# Nanobody replacements against a Comamonadaceae glutathione peroxidase

The target was glutathione peroxidase from Comamonadaceae.

Target sequence: MTNTTERPALPDHLSIDPRSPHHVAAVFEHDIGIRFNDKERMDVEEYCVSEGWIKVPAGKTVDRKGKPLLIKLKGKVEAFYR

Starting nanobody, numbered sequentially along the chain: QVQLQESGGGLVQAGGSLRLSCAASGSLSNILEMGWYRQAPGKQRELVAAIDRYGDLLYANSVKGRFTISRDNAANTVYLQMNSLKPEDTAVYYCNVLKRIGGLTLKNYWGQGTQVTVSS

In silico complex, binder last:
Amino acid sequence: MTNTTERPALPDHLSIDPRSPHHVAAVFEHDIGIRFNDKERMDVEEYCVSEGWIKVPAGKTVDRKGKPLLIKLKGKVEAFYR
Amino acid sequence: QVQLQESGGGLVQAGGSLRLSCAASGSLSNILEMGWYRQAPGKQRELVAAIDRYGDLLYANSVKGRFTISRDNAANTVYLQMNSLKPEDTAVYYCNVLKRIGGLTLKNYWGQGTQVTVSS
């Protein structure tokens, strides 16, 4: 009998930024999808399910350091493992 | 995939300096962060220094003021200048690349490690 590797529960709030307090390295070892308003998005950099938002790049807009500006889009958020 | 080649380790007396290099090759798009970790015998691997895709730096408290991370984007190479070395800096130093490979899927790539030994 082999042990199955259980994937950790996906957090309510998650960021790809390693410097974020919402970065949970263990979940990123798995293939995570995000649906926003029932359509999958591939550009999500941060989400919060309970507050109902995602953060995505704002096109080519950058801040004073050249860092892409993220915009918050409010709506229905579903996070899942593929 | 990403291949990492470390160099520059060795034996040095306390108070000395070493410069580590890590050249990255392969599929290098969507790198979020490059950096250095170290692992001494019997200890867990720990972050030493990192530089993200925007140039923001992070250092472990134990190395601040003594180590400097830098990156040559054209050569896809990251460096660690280690000054004022102490015996407690003795460890295998690993280059690390964190890459976004799709959606919210991230992957860490590791080099083979290079030994740094600091004698008193």
């Amino acid at each position: 009998m082999t042990n199955t590797t259980e994937r950790p529960a996906l957090p309510d709030h998650l960021s790809i930024d390693p410097r974020s307090p919402h970065h949970v390295a263990a979940v990123f070892e798995h293939d995570i999808g995000i649906r926003f308003n029932d359509k999958e998005r591939m550009d999500v950099e941060e989400y919060c399910v309970s507050e109902g938002w995602i953060k995505v790049p704002a096109g080519k807009t950058v801040d004073r350091k050249g860092k892409p500006l993220l915009i918050k889009l409010k709506g229905k958020v579903e996070a899942f493992y593929r | 995939q990403v291949q990492l080649q470390e160099s520059g380790g060795g034996l040095v007396q306390a108070g000395g300096s070493l410069r580590l290099s890590c050249a990255a090759s392969g599929s290098l798009s969507n790198i979020l962060e490059m950096g250095w970790y170290r692992q001494a015998p019997g200890k867990q691997r720990e972050l030493v220094a990192a530089i993200d895709r925007y140039g923001d730096l992070l250092y472990a408290n134990s190395v601040k003021g003594r180590f400097t991370i830098s990156r040559d984007n054209a050569a896809n190479t990251v460096y660690l200048q280690m000054n004022s070395l102490k015996p407690e800096d003795t460890a295998v130093y690993y280059c690390n690349v964190l890459k976004r490979i799709g959606g919210l899927t991230l992957k860490n790539y590791w080099g083979q490690g290079t030994q740094v030994t600091v004698s008193s």

All structures and binding effects here came from calculation rather than experiment.

## The CDR3 loop

The first candidate changed L to M at position 104 of the nanobody and was predicted to bind more tightly. The leucine had sat against target I16, F28, I32, I34 and Y47. Methionine gave up F28, kept the rest and reached L14, S15 and V44, suggesting that a longer, flexible side chain suited this largely hydrophobic patch. Nearby, binder T105 and L106 lost hydrogen bonds to the target backbone, while binder L32 and L106 picked up target I16, and binder D52 formed a salt bridge with target R19. This candidate became the incumbent, the best design so far.

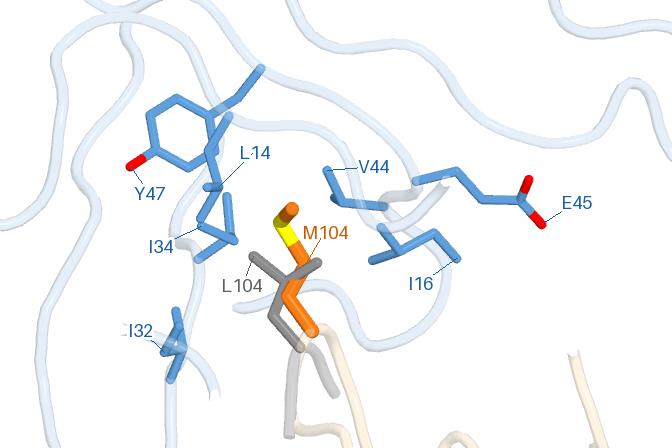
L to M at position 104, with the old side chain gray, the new one orange, and target residues including I16, I32, I34 and Y47 blue. Here and below, any dashes link polar atoms that lie close in one sampled model; the discussion ignores those that don't recur across predictions.

Replacing L with S at position 98 was strongly disfavored by the calculation. The leucine had rested against target P18, and with serine the complex could not be placed reliably. A small polar side chain probably offered too little surface to the proline ring.

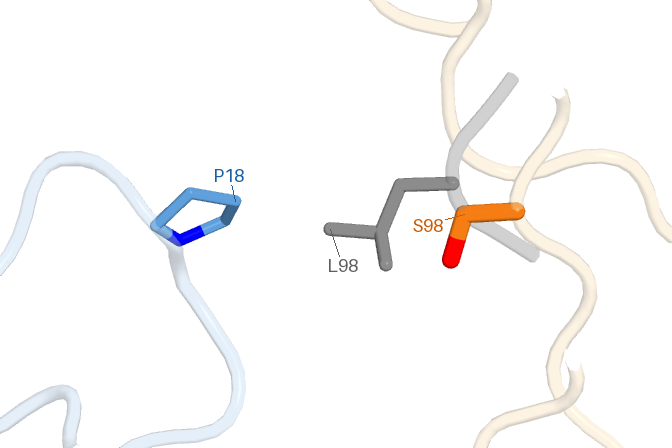
L to S at position 98, beside target P18.

With L to V at position 106, the candidate ranked far lower. Valine still touched target I16 and F28, as leucine had. Elsewhere, binder L58 lost target R19, and binder M104 gained a backbone hydrogen bond with target I32. The shorter, beta-branched valine may have fitted less snugly, but the contacts did not account for so large a drop.

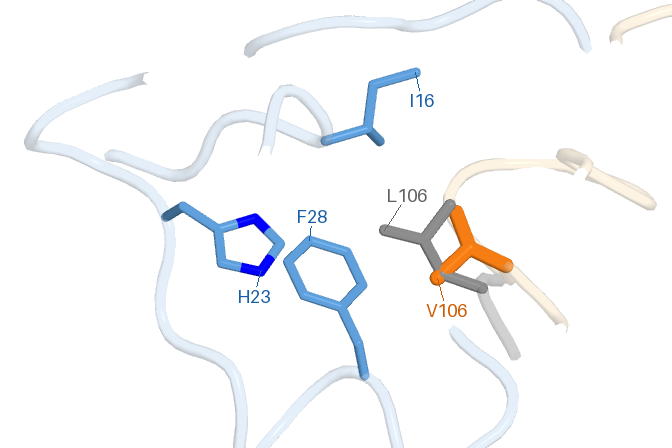
L to V at position 106, with target I16, H23 and F28.

## CDR1 and CDR2

The next candidate combined L to V at position 32, R to Y at 53, Y to D at 54 and D to T at 56, and was predicted to bind much more weakly. In the incumbent, binder L32 touched target I16, R53 paired with target E45, and Y54 lay against target K67 and P68. Binder D56 had a salt bridge to K67 and a backbone hydrogen bond to target R19. No dependable binding arrangement emerged for the candidate. Losing charge pairs along with nonpolar surface was a plausible cause, though no single replacement could be blamed.

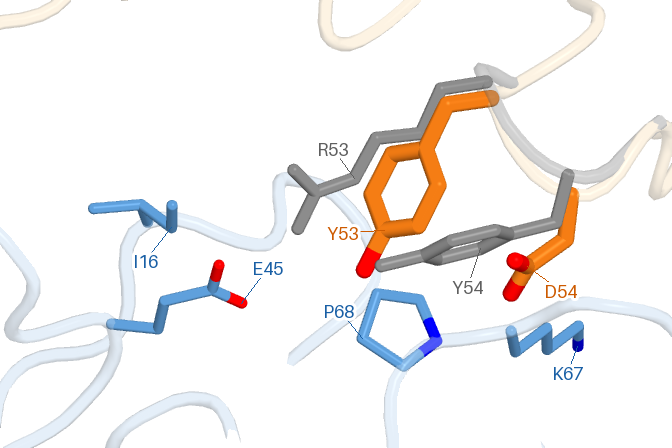
Y to D at position 54 and R to Y at 53, laid onto the incumbent's pose with target I16, E45, K67 and P68.

Changing L to M at position 32, in CDR1, was predicted to impair binding. Both side chains contacted target I16, so the contacts gave no clear reason. Whatever methionine had offered at 104 did not transfer to this site.

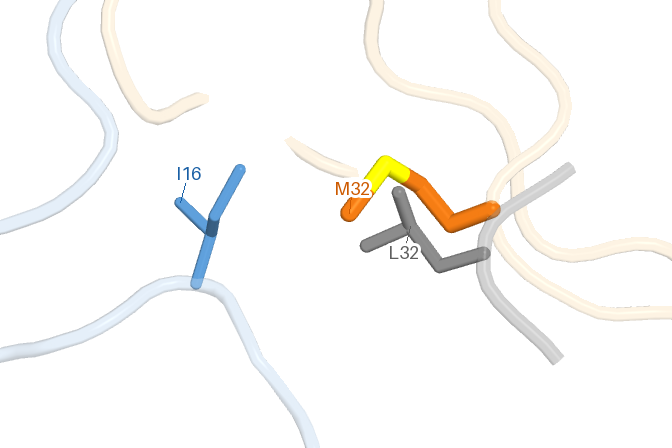
L to M at position 32, next to target I16.

The calculation disfavored D to Y at position 56, in CDR2. The backbone hydrogen bond to target R19 survived, but neutral tyrosine could not keep the salt bridge to target K67. Binder L58 and L98 also lost their contacts with target R19 and P18, and binder D52 came close to the like-charged target D17. An acid seemed better suited to these basic neighbors than a bulky ring.

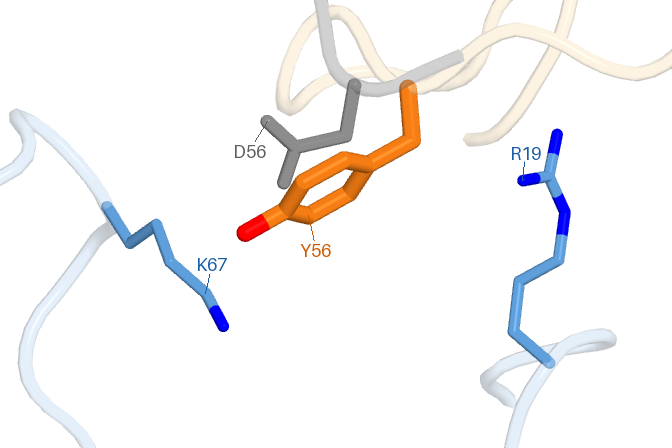
D to Y at position 56, with target R19 and K67.

A candidate with Y to L at position 54 ranked lower. Tyrosine had covered both K67 and P68 in a target loop, whereas leucine reached only K67. The salt bridge from binder D56 to K67 disappeared, as did the contact of binder L58 with target R19 and the hydrogen bond from binder R100 to the target V44 backbone. The incumbent kept its tyrosine.

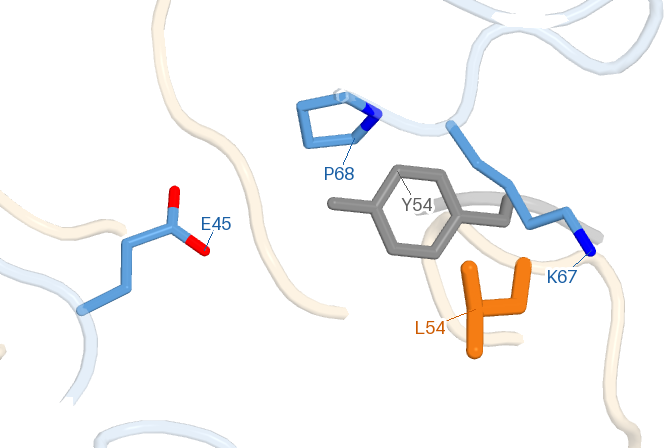
Y to L at position 54, with target E45, K67 and P68.

## Around target P18 and K67

Replacing L with I at position 98 was predicted to impair binding severely. Despite having leucine's size and hydrophobicity, isoleucine made no lasting contact with target P18 or any other target residue. Binder L32 and L106 both lost target I16, although binder K107 gained a salt bridge to target D31. Branching close to the backbone may have left the side chain short of the proline and disturbed its neighbors.

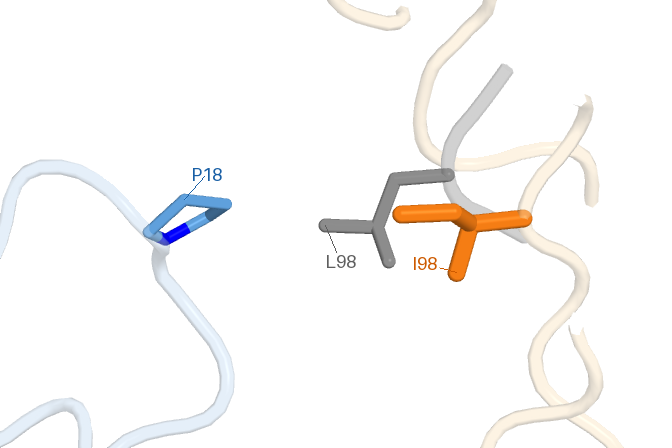
L to I at position 98, near target P18.

Y to K at position 54 left the ranking about the same, and the incumbent stayed. Like leucine, lysine touched target K67 but not P68. Binder D56 again lost its salt bridge, and binder R100 lost its bonds to target V44 and E45. Since similar losses accompanied different outcomes, they could not by themselves explain the leucine result. An aromatic ring was evidently optional here.

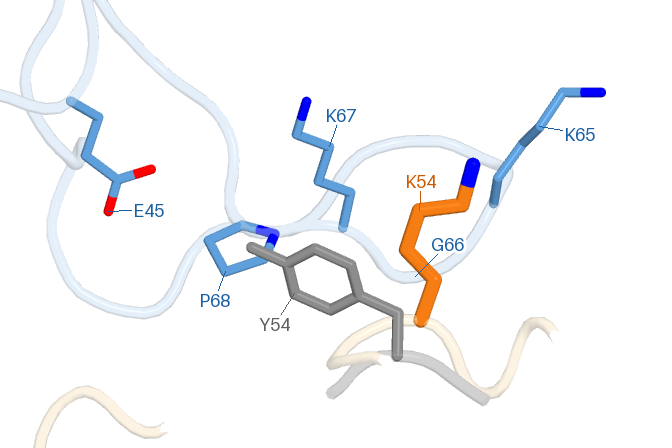
Y to K at position 54, with target E45 and the K65 to P68 loop.

The candidate carrying L to F at position 98 was predicted to bind more weakly. Phenylalanine kept the contact with target P18, and the contacts offered no reason for the decline. Binder M104 gained its backbone hydrogen bond with target I32, but that bond had appeared in several lower-ranked candidates and was a poor guide to the outcome.

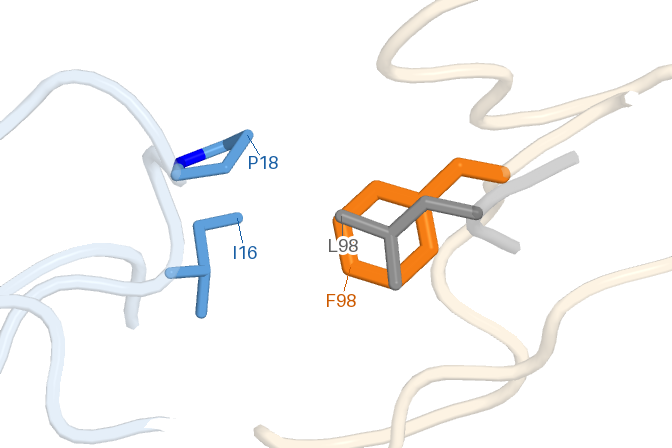
L to F at position 98, with target I16 and P18.

Together, Y to G at position 54, D to S at 56, R to K at 100 and M to L at 104 were disfavored by the calculation. Glycine only grazed target K65 and K67, and serine traded the K67 salt bridge for an added hydrogen bond to target R19. Lysine kept target I16 but lacked arginine's bonds to target V44 and E45. Leucine held most of the hydrophobic patch, losing target S15 and adding E45. Reduced coverage of the K67 loop and the reversal at 104 could both have contributed, but their effects could not be separated.

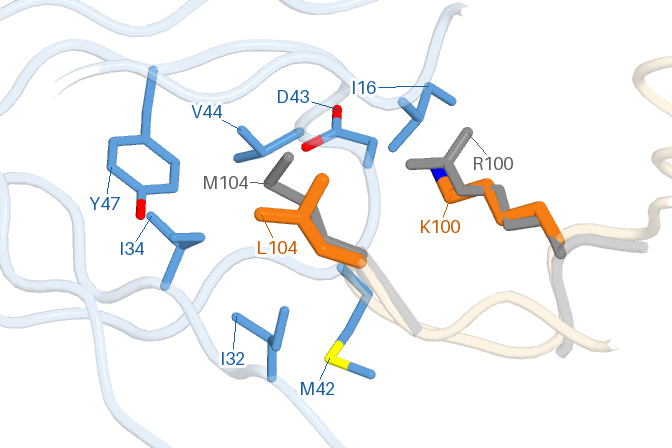
M to L at position 104 and R to K at 100, with target residues including I16, I32, I34, V44 and Y47.

## Around target M42 and R19

G to E at position 102, in CDR3, was predicted to improve binding. Glycine had only brushed target M42, while glutamate lay against it. No salt bridge appeared, so the benefit plausibly came from the carbon portion of the side chain covering the methionine. The candidate took over as the incumbent.

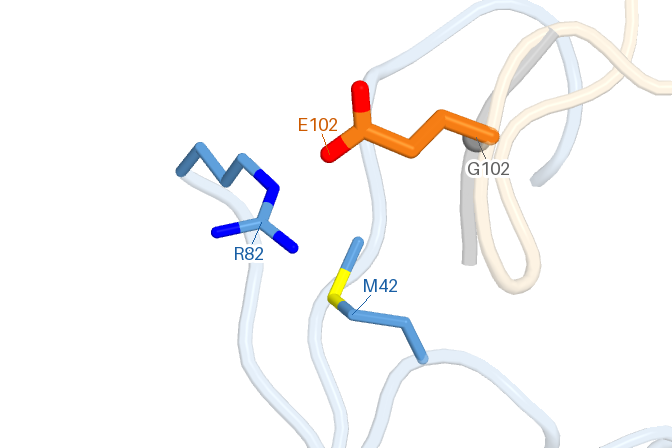
G to E at position 102, with target M42 and R82.

On that background, R to K at position 100 made no appreciable difference to predicted binding. Arginine had contacted target I16, formed a salt bridge with E45 and hydrogen-bonded to the V44 backbone. Lysine kept I16 and bonded to the target M42 backbone instead, while binder E33 and L58 lost some contact with target P18 and R19. Either long basic side chain seemed workable, and the incumbent was retained.

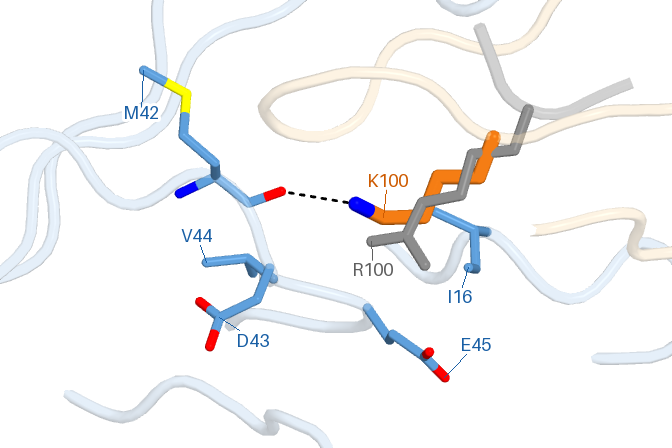
R to K at position 100, with target I16 and M42 through E45.

A candidate combining A to D at position 50, D to N at 52, L to P at 57 and R to K at 100 ranked higher. Alanine had scarcely reached target R19, but the new aspartate formed a salt bridge with it. Asparagine at 52 stayed against R19 without the former salt bridge, so the charge pairing had effectively moved to position 50. Proline, like leucine before it, only skimmed R19, and lysine again bonded to the target M42 backbone.

Because the lysine alone had been neutral, the gain probably involved the CDR2 replacements, perhaps through a better-placed acid, though none was tested alone. All four were carried into the new incumbent.

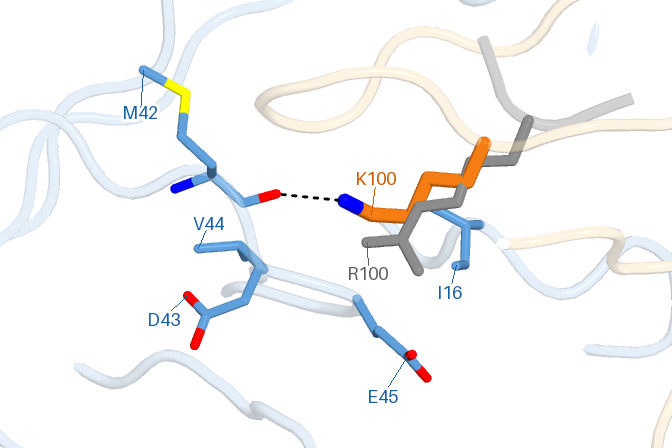
R to K at position 100 in the combined candidate, with target I16 and M42 through E45.

## CDR3 and its neighboring contacts

With L to Y at position 98, predicted binding was essentially unchanged, so leucine stayed. Both side chains lay against target P18. The contacts did not show why tyrosine was tolerated when phenylalanine had not been, and the two were tried on different incumbents.

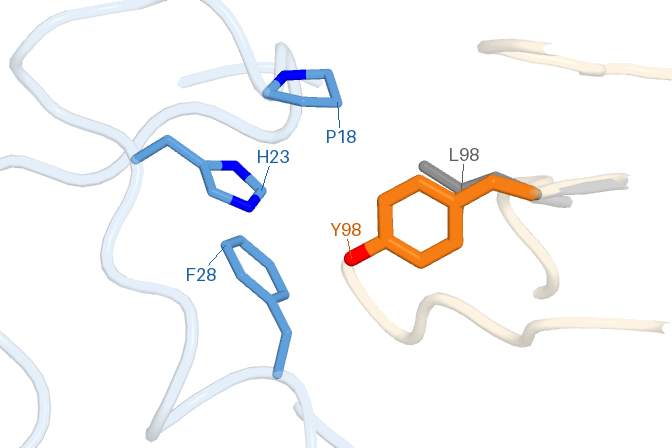
L to Y at position 98, with target P18, H23 and F28.

The combination of R to A at position 53, Y to W at 54, L to D at 58 and L to W at 98 was predicted to bind more weakly. Both tryptophans widened their reach, adding target K65 from position 54 and target H23, A25 and F28 from position 98. Position 58 stayed marginal to target R19, and alanine lost the salt bridge to target E45. Binder L32 shifted from target I16 to P18, K100 lost its bond to target M42, and M104 lost target S15. The larger rings may have displaced useful contacts, but the missing arginine could equally have mattered.

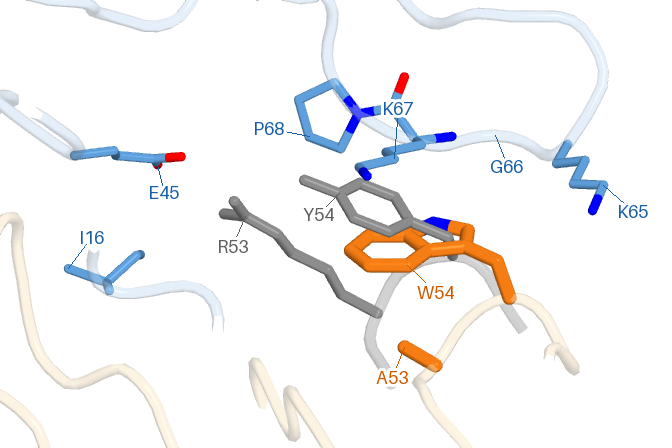
Y to W at position 54 and R to A at 53, with target I16, E45 and K65 through P68.

Changing G to E at position 103 ranked lower. Glutamate kept glycine's backbone hydrogen bond with target M42. It also touched target G33 and M42, hydrogen-bonded to the I34 backbone and formed a salt bridge with R82. However, it sat near the like-charged target E40, and binder E102 lost its hold on M42. Those costs, or the loss of glycine's backbone freedom, may have outweighed the additions.

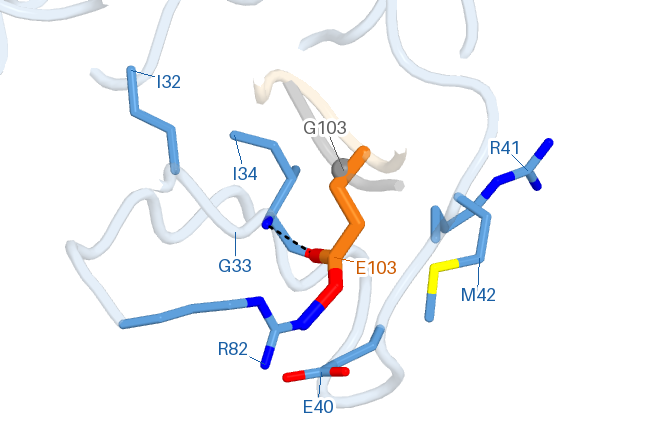
G to E at position 103, with target residues including I34, E40, M42 and R82.

The calculation strongly disfavored a candidate with L to P at position 32, D to S at 56, T to S at 105 and L to F at 106. In the incumbent, binder L32 and L106 shared target I16, with L106 also touching F28. Binder D56 bonded to target R19 through the backbone, and T105 lay against target D31 while bonding to the I32 backbone. The candidate yielded no trustworthy model of the complex. Disruption around I16 would fit the earlier results at 32 and 106, but the cause was not isolated.

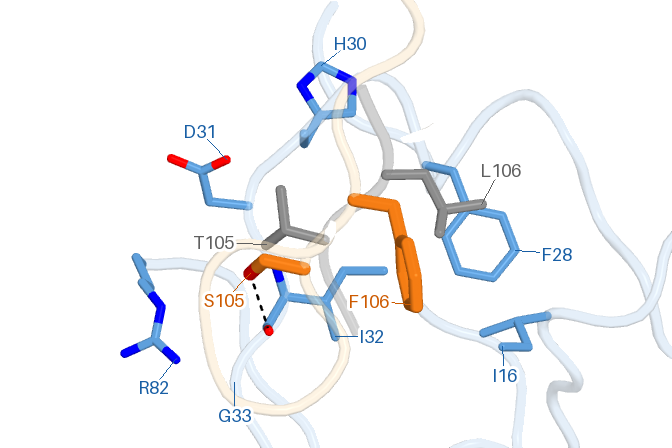
T to S at position 105 and L to F at 106, with target residues including I16, F28, D31 and I32.

## The resulting design and the target's preferences

The best design overall carried D50, N52, P57, K100, E102 and M104. It ranked far higher than the starting nanobody, and its interface was predicted with confidence.

Its sequence: QVQLQESGGGLVQAGGSLRLSCAASGSLSNILEMGWYRQAPGKQRELVADINRYGDPLYANSVKGRFTISRDNAANTVYLQMNSLKPEDTAVYYCNVLKKIEGMTLKNYWGQGTQVTVSS

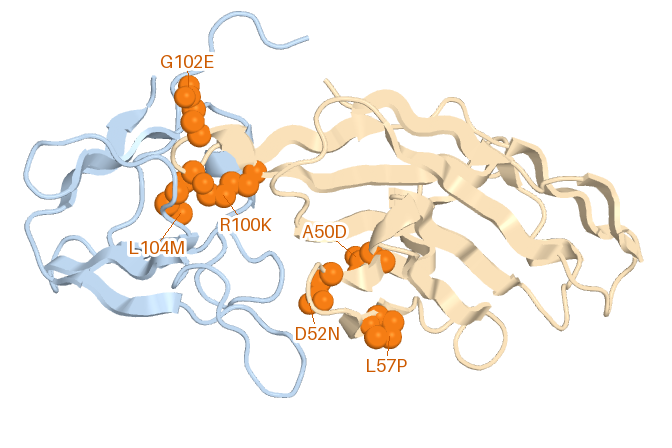
The whole final complex, with the target pale blue, the binder pale orange and side chains that differ from the start shown as orange spheres.

The predictions favored a hydrophobic center built around target I16. Methionine at binder position 104 filled the patch lined by target L14, I16, I32, I34, V44 and Y47, supported by leucines at binder 32 and 106. Binder 98 did best with leucine or tyrosine against target P18. Near target M42, the preferred arrangement was glutamate at binder 102, glycine at 103, and lysine or arginine at 100.

Around that center, the favored design matched the target's charges. Binder E33 and D50 paired with target R19, binder R53 with target E45, and binder K107 with target D31, although none of these was tested alone. Aspartate was preferred to tyrosine at binder 56, and tyrosine or lysine served at 54 beside target K67.

The calculations argued most strongly against serine or isoleucine at binder 98 and valine at 106. They also disfavored phenylalanine at 98, methionine at 32, leucine at 54 and glutamate at 103. Added contacts did not reliably improve predicted binding, particularly when they came at the expense of existing ones around target I16 and M42.